Target, a GrdX family protein from Anaerococcus: MDEILKMATGNLTNFYVVFLFGGNVIITNNPMFIDYKNKNFDSLEIAYKDVEALEVLKIGRDYIHQNYKLLTHPLYGNFRPNELFYRTIIIEESDQLDFESLELIENSIFKIENILKNTKKKNATDSILKDYAYIDFQIMKENMEGGLRNV

Starting minibinder, 71 residues: MSEFDPNKKYTKKQSERRIKFFKKLYSGVEDPEYRKDLKEQIKRLENGEGPGESKFPYIHYFMEDLDEANQ

Here is the predicted structure of the unmutated complex.
């Protein structure tokens, strides 16, 4: 089975738990992940970057070129274009360049860039930004923790 | 990835799963419009209805993935 195709459909909790062997990295601009820990991962690094959501995807692309593969769809959660404040992706060490991950991240970057060309980013108060961060965190946390508990 | 359908009918189990997660989100979101949106969705799901229009269609995409994980 092509693991990237399963990731492209967005089903993190069921499929990718079985394949969490190597070093795992959470790449995110969401500060709620800074102190996040998950005992079900043998090695978990939090790569927090204070950058725009699109830049998170570009950083993920750099990791893929350093032999990491995507465990989550880069556009998971699919926020409206003018509400894309936070983006979190999960990757895992791979023994070689994973072309399916590279294709998926490039297509995701292309889609977001095109949307941002024509969409004014929403002005957000601190409470709205906090809510977006909270929702992003809870979705990704439930993916990682709920899936591990339910399989 | 399917498009969000505010009138989609869920199984009882799917509705319960959504209600449980949405209540968790409700406990932490602060914006009054987001809180109202979640509460209205929870109420509709508890009544056996689809969730209605949502300001957060993206959380439903996550719930669809969770449904598949629990099959």
């Amino acid at each position: 089975m092509d693991e990237i195709l399963k990731m492209a459909t967005g089903n993190l909790t069921n499929f990718y738990v079985v394949f969490l062997f190597g070093g795992n990295v959470i790449i995110t601009n969401n500060p709620m992940f800074i102190d996040y820990k998950n005992k079900n991962f043998d090695s978990l690094e939090i790569a927090y970057k204070d950058v725009e959501a699109l830049e998170v995807l570009k950083i993920g692309r750099d990791y893929i070129h350093q032999n990491y593969k995507l465990l989550t769809h880069p556009l998971y959660g699919n926020f409206r274009p003018n509400e894309l404040f936070y983006r979190t992706i999960i990757i895992e060490e791979s023994d070689q360049l994973d072309f399916e991950s590279l294709e998926l991240i490039e297509n995701s970057i292309f889609k977001i860039e095109n949307i941002l060309k024509n969409t004014k980013k929403k002005n957000a108060t601190d409470s709205i930004l906090k809510d977006y961060a909270y929702i992003d965190f809870q979705i990704m946390k439930e993916n990682m923790e709920g899936g591990l508990r339910n399989v | 990835m399917s498009e969000f359908d505010p009138n989609k009918k869920y199984t009882k189990k799917q509705s319960e799963r959504r209600i449980k997660f949405f209540k968790k989100l409700y406990s932490g979101v602060e914006d009054p419009e987001y809180r109202k949106d979640l509460k209205e969705q929870i109420k509709r799901l508890e009544n056996g209805e689809g969730p209605g229009e949502s300001k957060f269609p993206y959380i439903h995409y996550f719930m669809e993935d969770l449904d598949e994980a629990n099959q």

The site centers on a helical stretch of the target, where I128, Y132, Y134, I135 and I139 lie among the polar D131, Q138 and E142. The binder meets it with three helices and two loops, and its third helix also reaches target Y76, N78 and F79. All structures and effects on binding here are a prediction model's plausible estimates, not measurements.

Each trial makes a substitution in the incumbent, the best binder so far. Residues numbered above 71 are the target's, and lower numbers are the binder's unless labeled otherwise.

## Trial 1: V29T

V29, in the loop after helix 1, rests against target D131, Y134 and I135. The V29T variant's predicted affinity drops sharply. No reliable bound arrangement emerges. Threonine is about the size of valine, so its hydroxyl is the likely problem in this largely nonpolar spot.

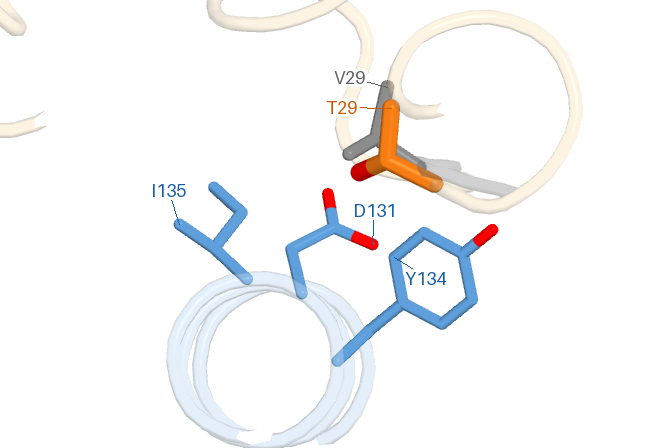
V29T laid onto the earlier pose, with the old side chain gray, the new one orange and target D131, Y134 and I135 blue. These views use one predicted model apiece and draw its polar contacts as dashes; the discussion ignores those that don't recur across predictions.

## Trial 2: F21Y

F21 in helix 1 lies against target Q138, I139 and E142. After F21Y, the modelled interface is far less stable. The binder cannot be placed with confidence, which suggests that this patch accommodates an added hydroxyl poorly.

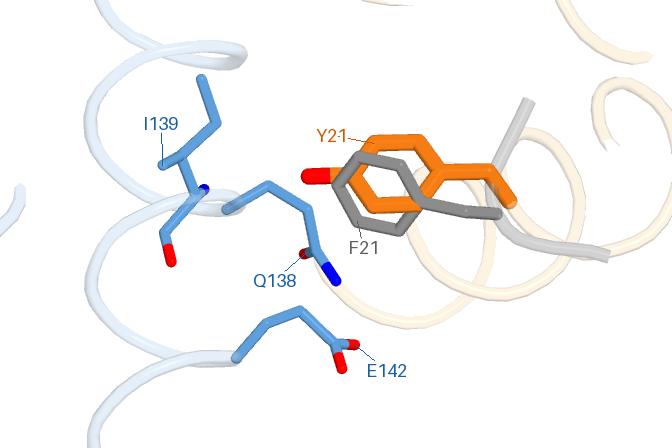
F21Y beside target Q138, I139 and E142.

## Trial 3: Y34E

Y34 in helix 2 touches target I128 and D131 and hydrogen-bonds to Y132. With Y34E, predicted binding weakens greatly. The variant finds no convincing pose, probably because it gives up packing surface and brings a negative charge toward D131.

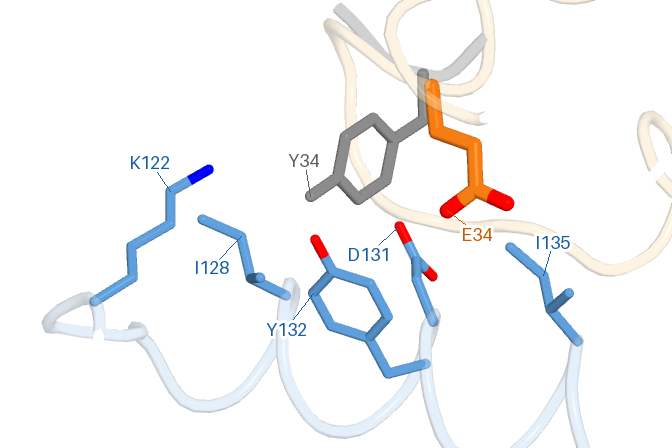
Y34E laid onto the earlier pose, near target I128, D131 and Y132.

## Trial 4: G28M

G28, at the end of helix 1, only grazes target D131 and Y134. Against the incumbent, the computed outcome for G28M is a loss. The binder's placement becomes uncertain; the turn may need glycine's flexibility or small size.

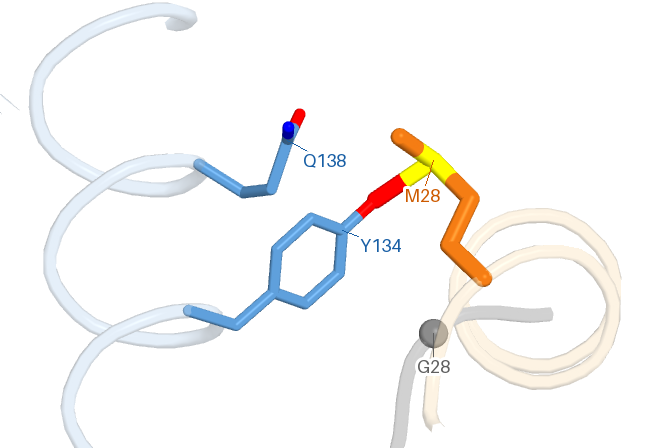
G28M beside target Y134 and Q138.

## Trial 5: F62Y

F62 in helix 3 contacts target Y76, I139 and E142. The predicted verdict on F62Y is steady binding, and the incumbent stays. Tyrosine keeps only I139, while binder L25 and Y34 pick up I135, perhaps offsetting the lost contacts.

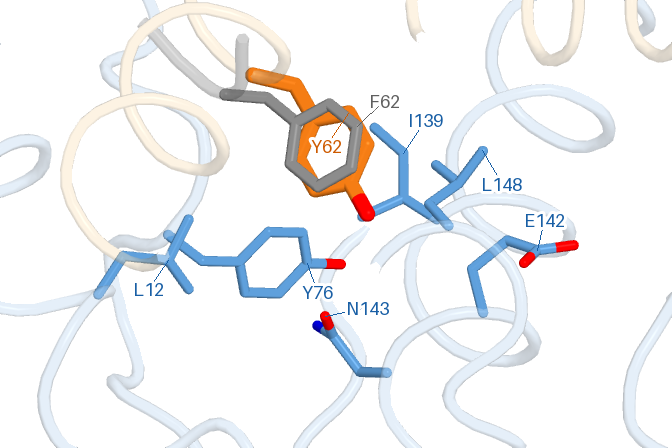
F62Y among target Y76, I139, E142 and their neighbors.

## Trial 6: F56L

F56, in the loop before helix 3, sits on target I135. F56L leaves the binder's predicted hold much tighter, and the variant becomes the incumbent. Leucine still meets I135, and binder L25 now joins it. The smaller, branched side chain may let the binder close more snugly around this isoleucine.

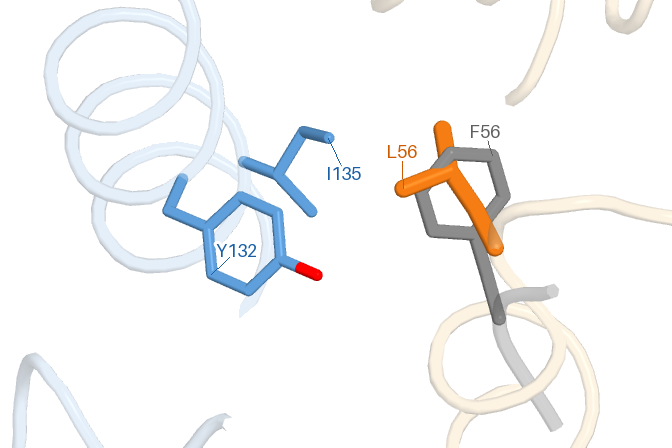
F56L beside target Y132 and I135.

## Trial 7: Y34L

In the new incumbent, Y34 lies against target I128, D131 and Y132. The Y34L variant's expected affinity is about unchanged, so it is not kept. Leucine retains D131 and Y132 as the pose shifts and contacts are traded elsewhere. An aromatic ring appears dispensable here.

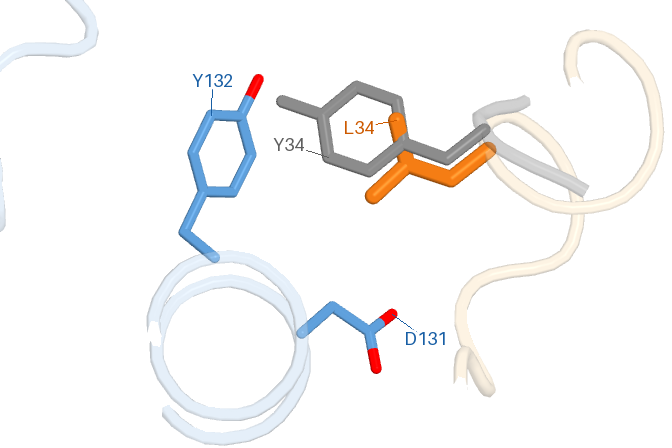
Y34L near target D131 and Y132, with the old binder laid onto the new pose.

## Trial 8: K24D

K24 in helix 1 touches target Q138 and makes a backbone hydrogen bond to Y134. After K24D, the interface is predicted to be less stable. The hydrogen bond survives, but the Q138 contact goes, and the shifted binder loses packing on target L148. Aspartate is probably too short, and its charge may suit nearby E142 poorly.

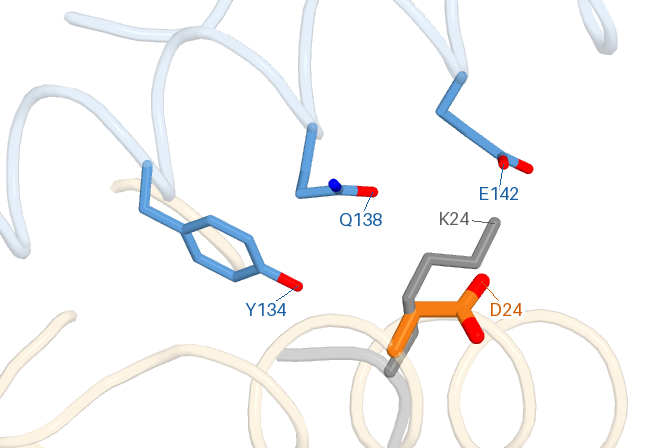
K24D beside target Y134, Q138 and E142.

## Trial 9: P57W

P57 begins helix 3 and touches target R80. With P57W, modelled binding weakens. Tryptophan finds no consistent partner, and the pose moves, taking binder K20 and F21 off target L148. Proline may help position the start of this helix.

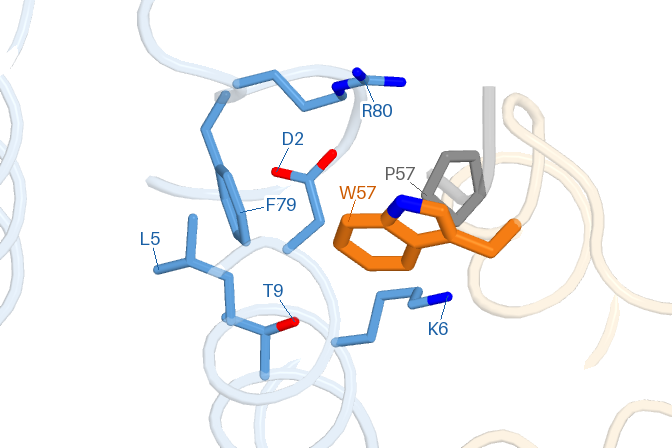
P57W near target F79 and R80, with the old binder laid onto the new pose.

## Trial 10: E30P

Loop residue E30 forms a salt bridge with target K130 and a backbone hydrogen bond to D131. The predicted outcome for E30P is a large loss against the incumbent. No dependable pose remains. Proline lacks both the charge and a backbone NH, so it plausibly removes both interactions while constraining the loop.

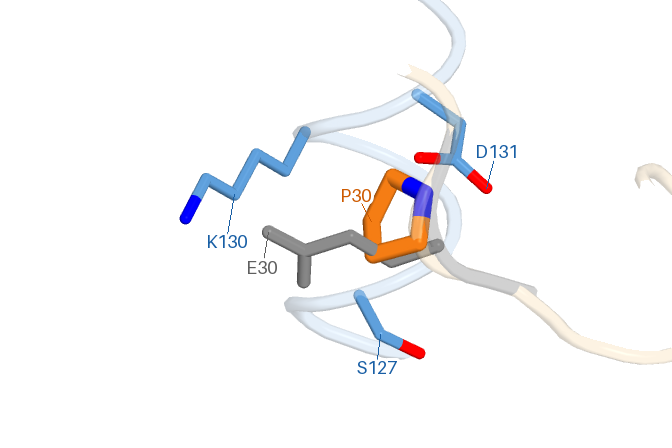
E30P laid onto the earlier pose, near target S127, K130 and D131.

## Trial 11: D65N

D65 in helix 3 just brushes target Y76 and G77. The computed verdict on D65N is worse binding. Asparagine makes only glancing contact with target T9, T13 and Y76, and the contacts do not explain the decline.

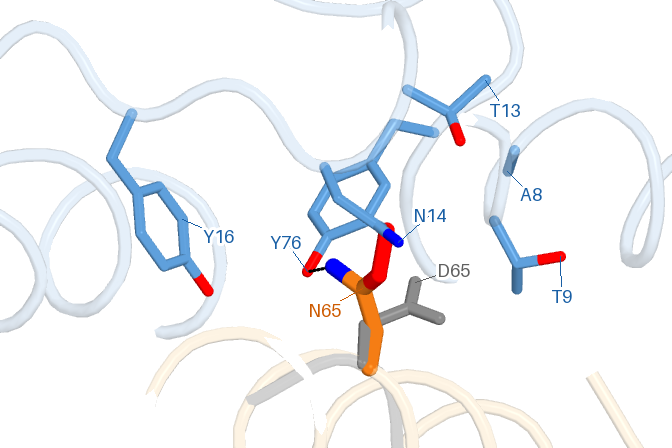
D65N near target T9, T13 and Y76, with the old binder laid onto the new pose.

## Trial 12: N70W

N70, near the end of helix 3, rests on target R149. N70W leaves the modelled hold much looser. Tryptophan settles on L148 instead, while binder K20 and F21 lose that residue. The bulky ring may compete with helix 1 for the same leucine.

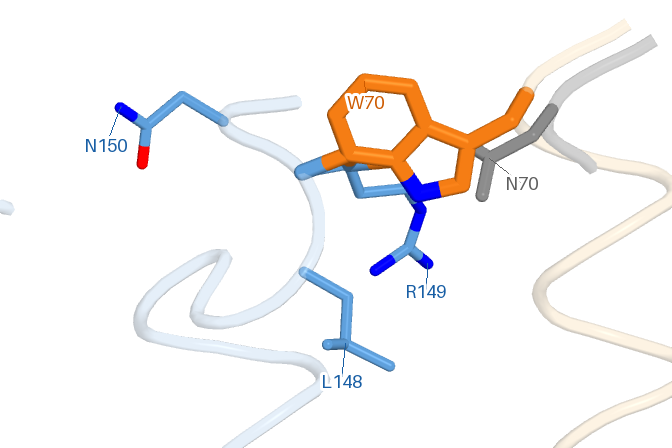
N70W beside target L148, R149 and N150.

## Trial 13: V29A

V29 still sits against target D131, Y134 and I135. The V29A variant's computed affinity falls steeply. Alanine scarcely reaches D131, and binder L56 also loses I135. Valine's bulk seems necessary to fill this space and support neighboring packing.

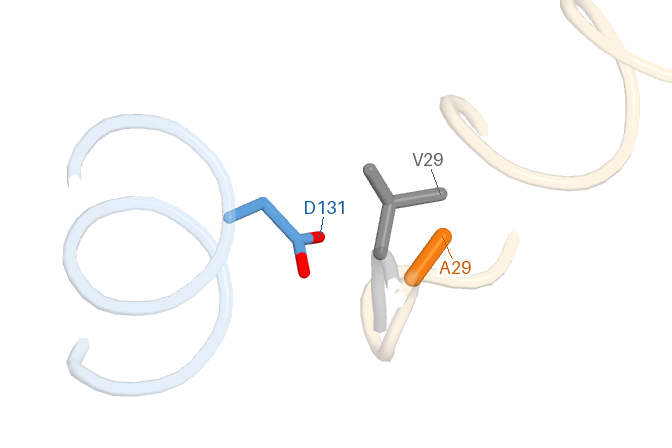
V29A near target D131, with the old binder laid onto the new pose.

## Trial 14: F21E

F21 now contacts target Q138, I139 and L148. After F21E, the interface is expected to be far less stable. The complex has no well-defined arrangement, likely because a carboxylate cannot replace a nonpolar ring against isoleucine and leucine.

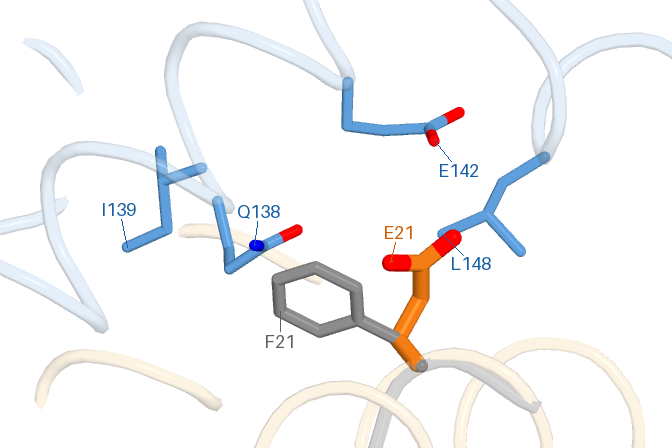
F21E laid onto the earlier pose, near target Q138, I139, E142 and L148.

## Trial 15: R17I

R17 in helix 1 leans on target L148 and hydrogen-bonds to its backbone. With R17I, predicted binding holds steady, and the incumbent stays. Isoleucine only skims L148, while binder Y58 gains target G77. The arginine's hydrogen bond therefore looks expendable.

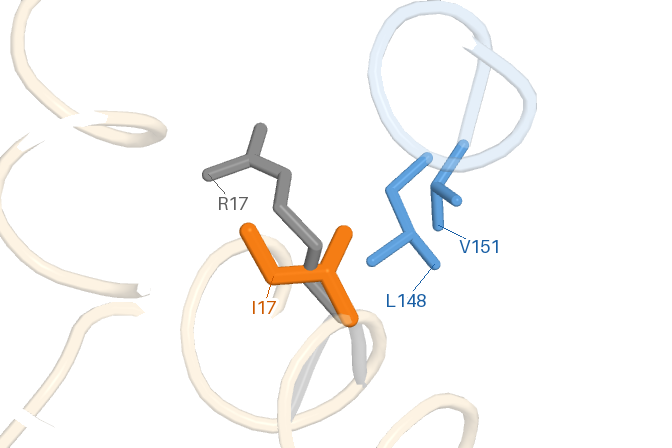
R17I near target L148 and V151, with the old binder laid onto the new pose.

## Trial 16: V29H

V29H replaces the valine lying on target D131, Y134 and I135. Relative to the incumbent, the modelled outcome is a heavy loss. Histidine touches and hydrogen-bonds to D131 but gives up Y134 and I135. A polar bond apparently cannot repay the lost nonpolar fit.

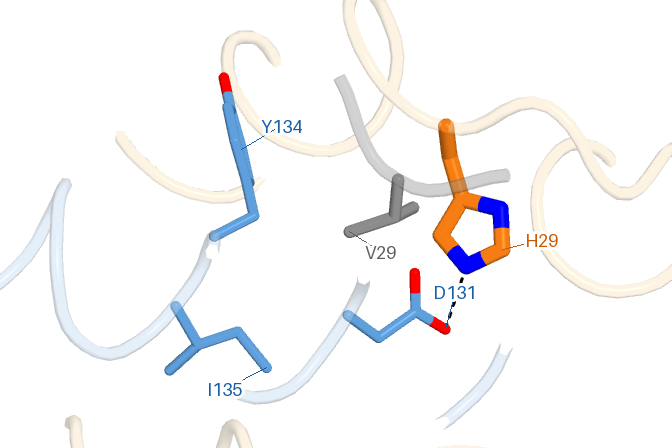
V29H beside target D131, Y134 and I135.

## Trial 17: Y34H

Y34H changes the ring that meets target I128, D131 and Y132. The predicted verdict is improved binding, and this variant becomes the incumbent. Histidine keeps those partners and adds a hydrogen bond to D131, while binder D31 gains one to target S127. These bonds plausibly outweigh D31's closeness to the like-charged D131 and the loss of E30's packing on K130.

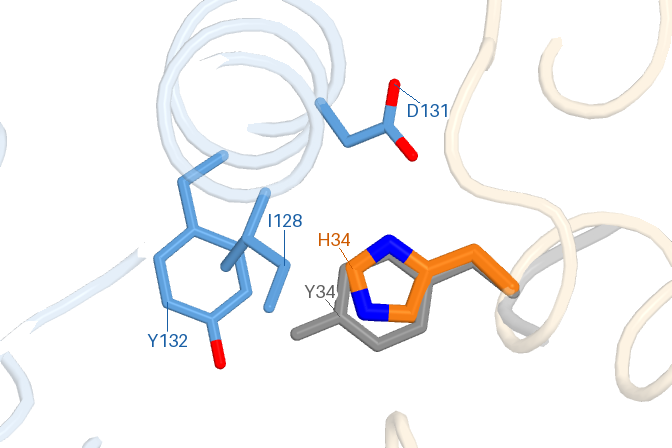
Y34H near target I128, D131 and Y132, with the old binder laid onto the new pose.

## Trial 18: D65E

D65 now makes only faint contact with target T9. D65E leaves the expected hold about as it was and is not kept. Glutamate merely grazes Y76. Alongside D65N, this hints that negative charge matters here, though no contact shows why.

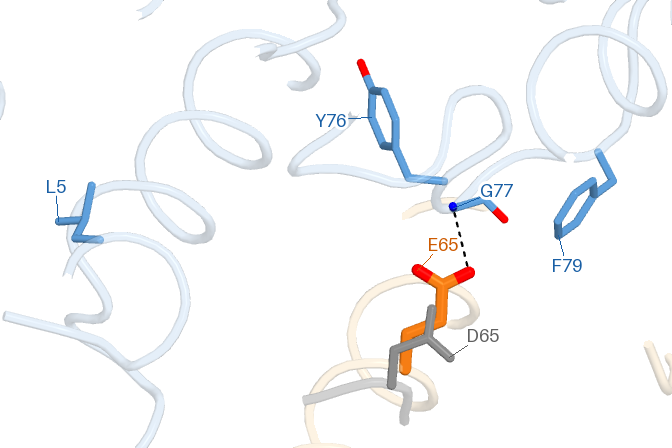
D65E beside target L5, Y76, G77 and F79.

## Trial 19: E30S

E30 now engages the target through a backbone hydrogen bond to D131. The E30S variant's predicted affinity decreases. Serine keeps that bond and adds a side-chain bond to D131. Elsewhere, despite some new contacts, binder K20 and F21 lose L148 and L25 loses I135, which may cost more than serine gains.

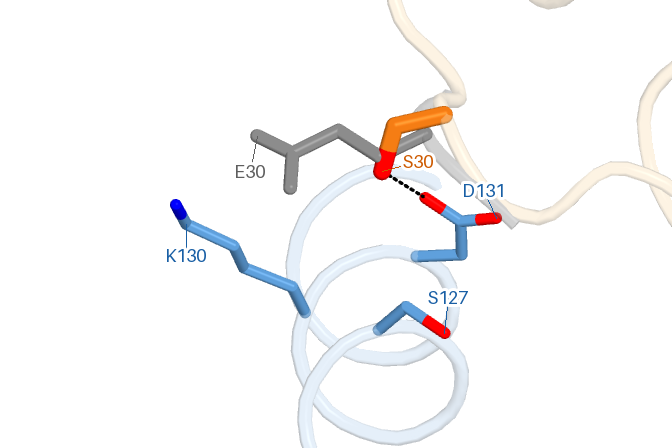
E30S beside target S127, K130 and D131.

## The final design and what the target wants

The best design is F56L+Y34H, predicted to bind far better than the start and with a confidently modelled interface: MSEFDPNKKYTKKQSERRIKFFKKLYSGVEDPEHRKDLKEQIKRLENGEGPGESKLPYIHYFMEDLDEANQ

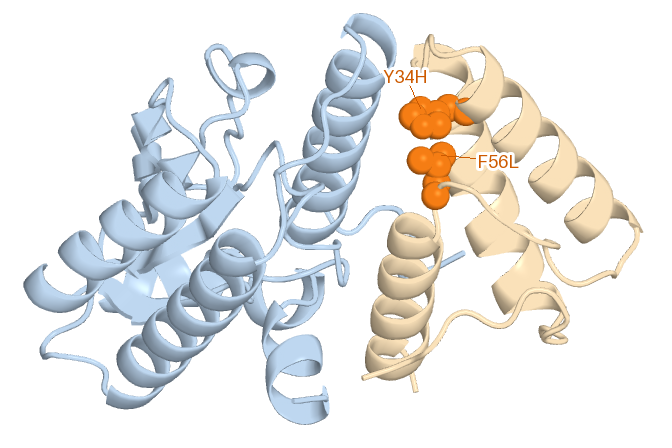
The final complex, with the target pale blue, the binder pale orange and the side chains changed by F56L+Y34H as orange spheres.

The predictions favor closely fitted nonpolar side chains around target I135 and I139. On the binder, that means leucine over phenylalanine at 56, valine at 29 and phenylalanine at 21, which also reaches target L148. Around D131, they favor histidine at 34, combining packing with a hydrogen bond, and glutamate at 30 with its backbone bond intact. G28, P57, the long side chain of K24 and an acidic residue at 65 are worth keeping, while 17 tolerates isoleucine and 62 tolerates tyrosine.

The predictions disfavor added polarity at 21 or 29, a smaller residue at 29, acids at 24 or 34, proline or serine at 30, and bulky replacements at 28, 57 or 70. A new hydrogen bond appears to help only when the surrounding nonpolar packing survives.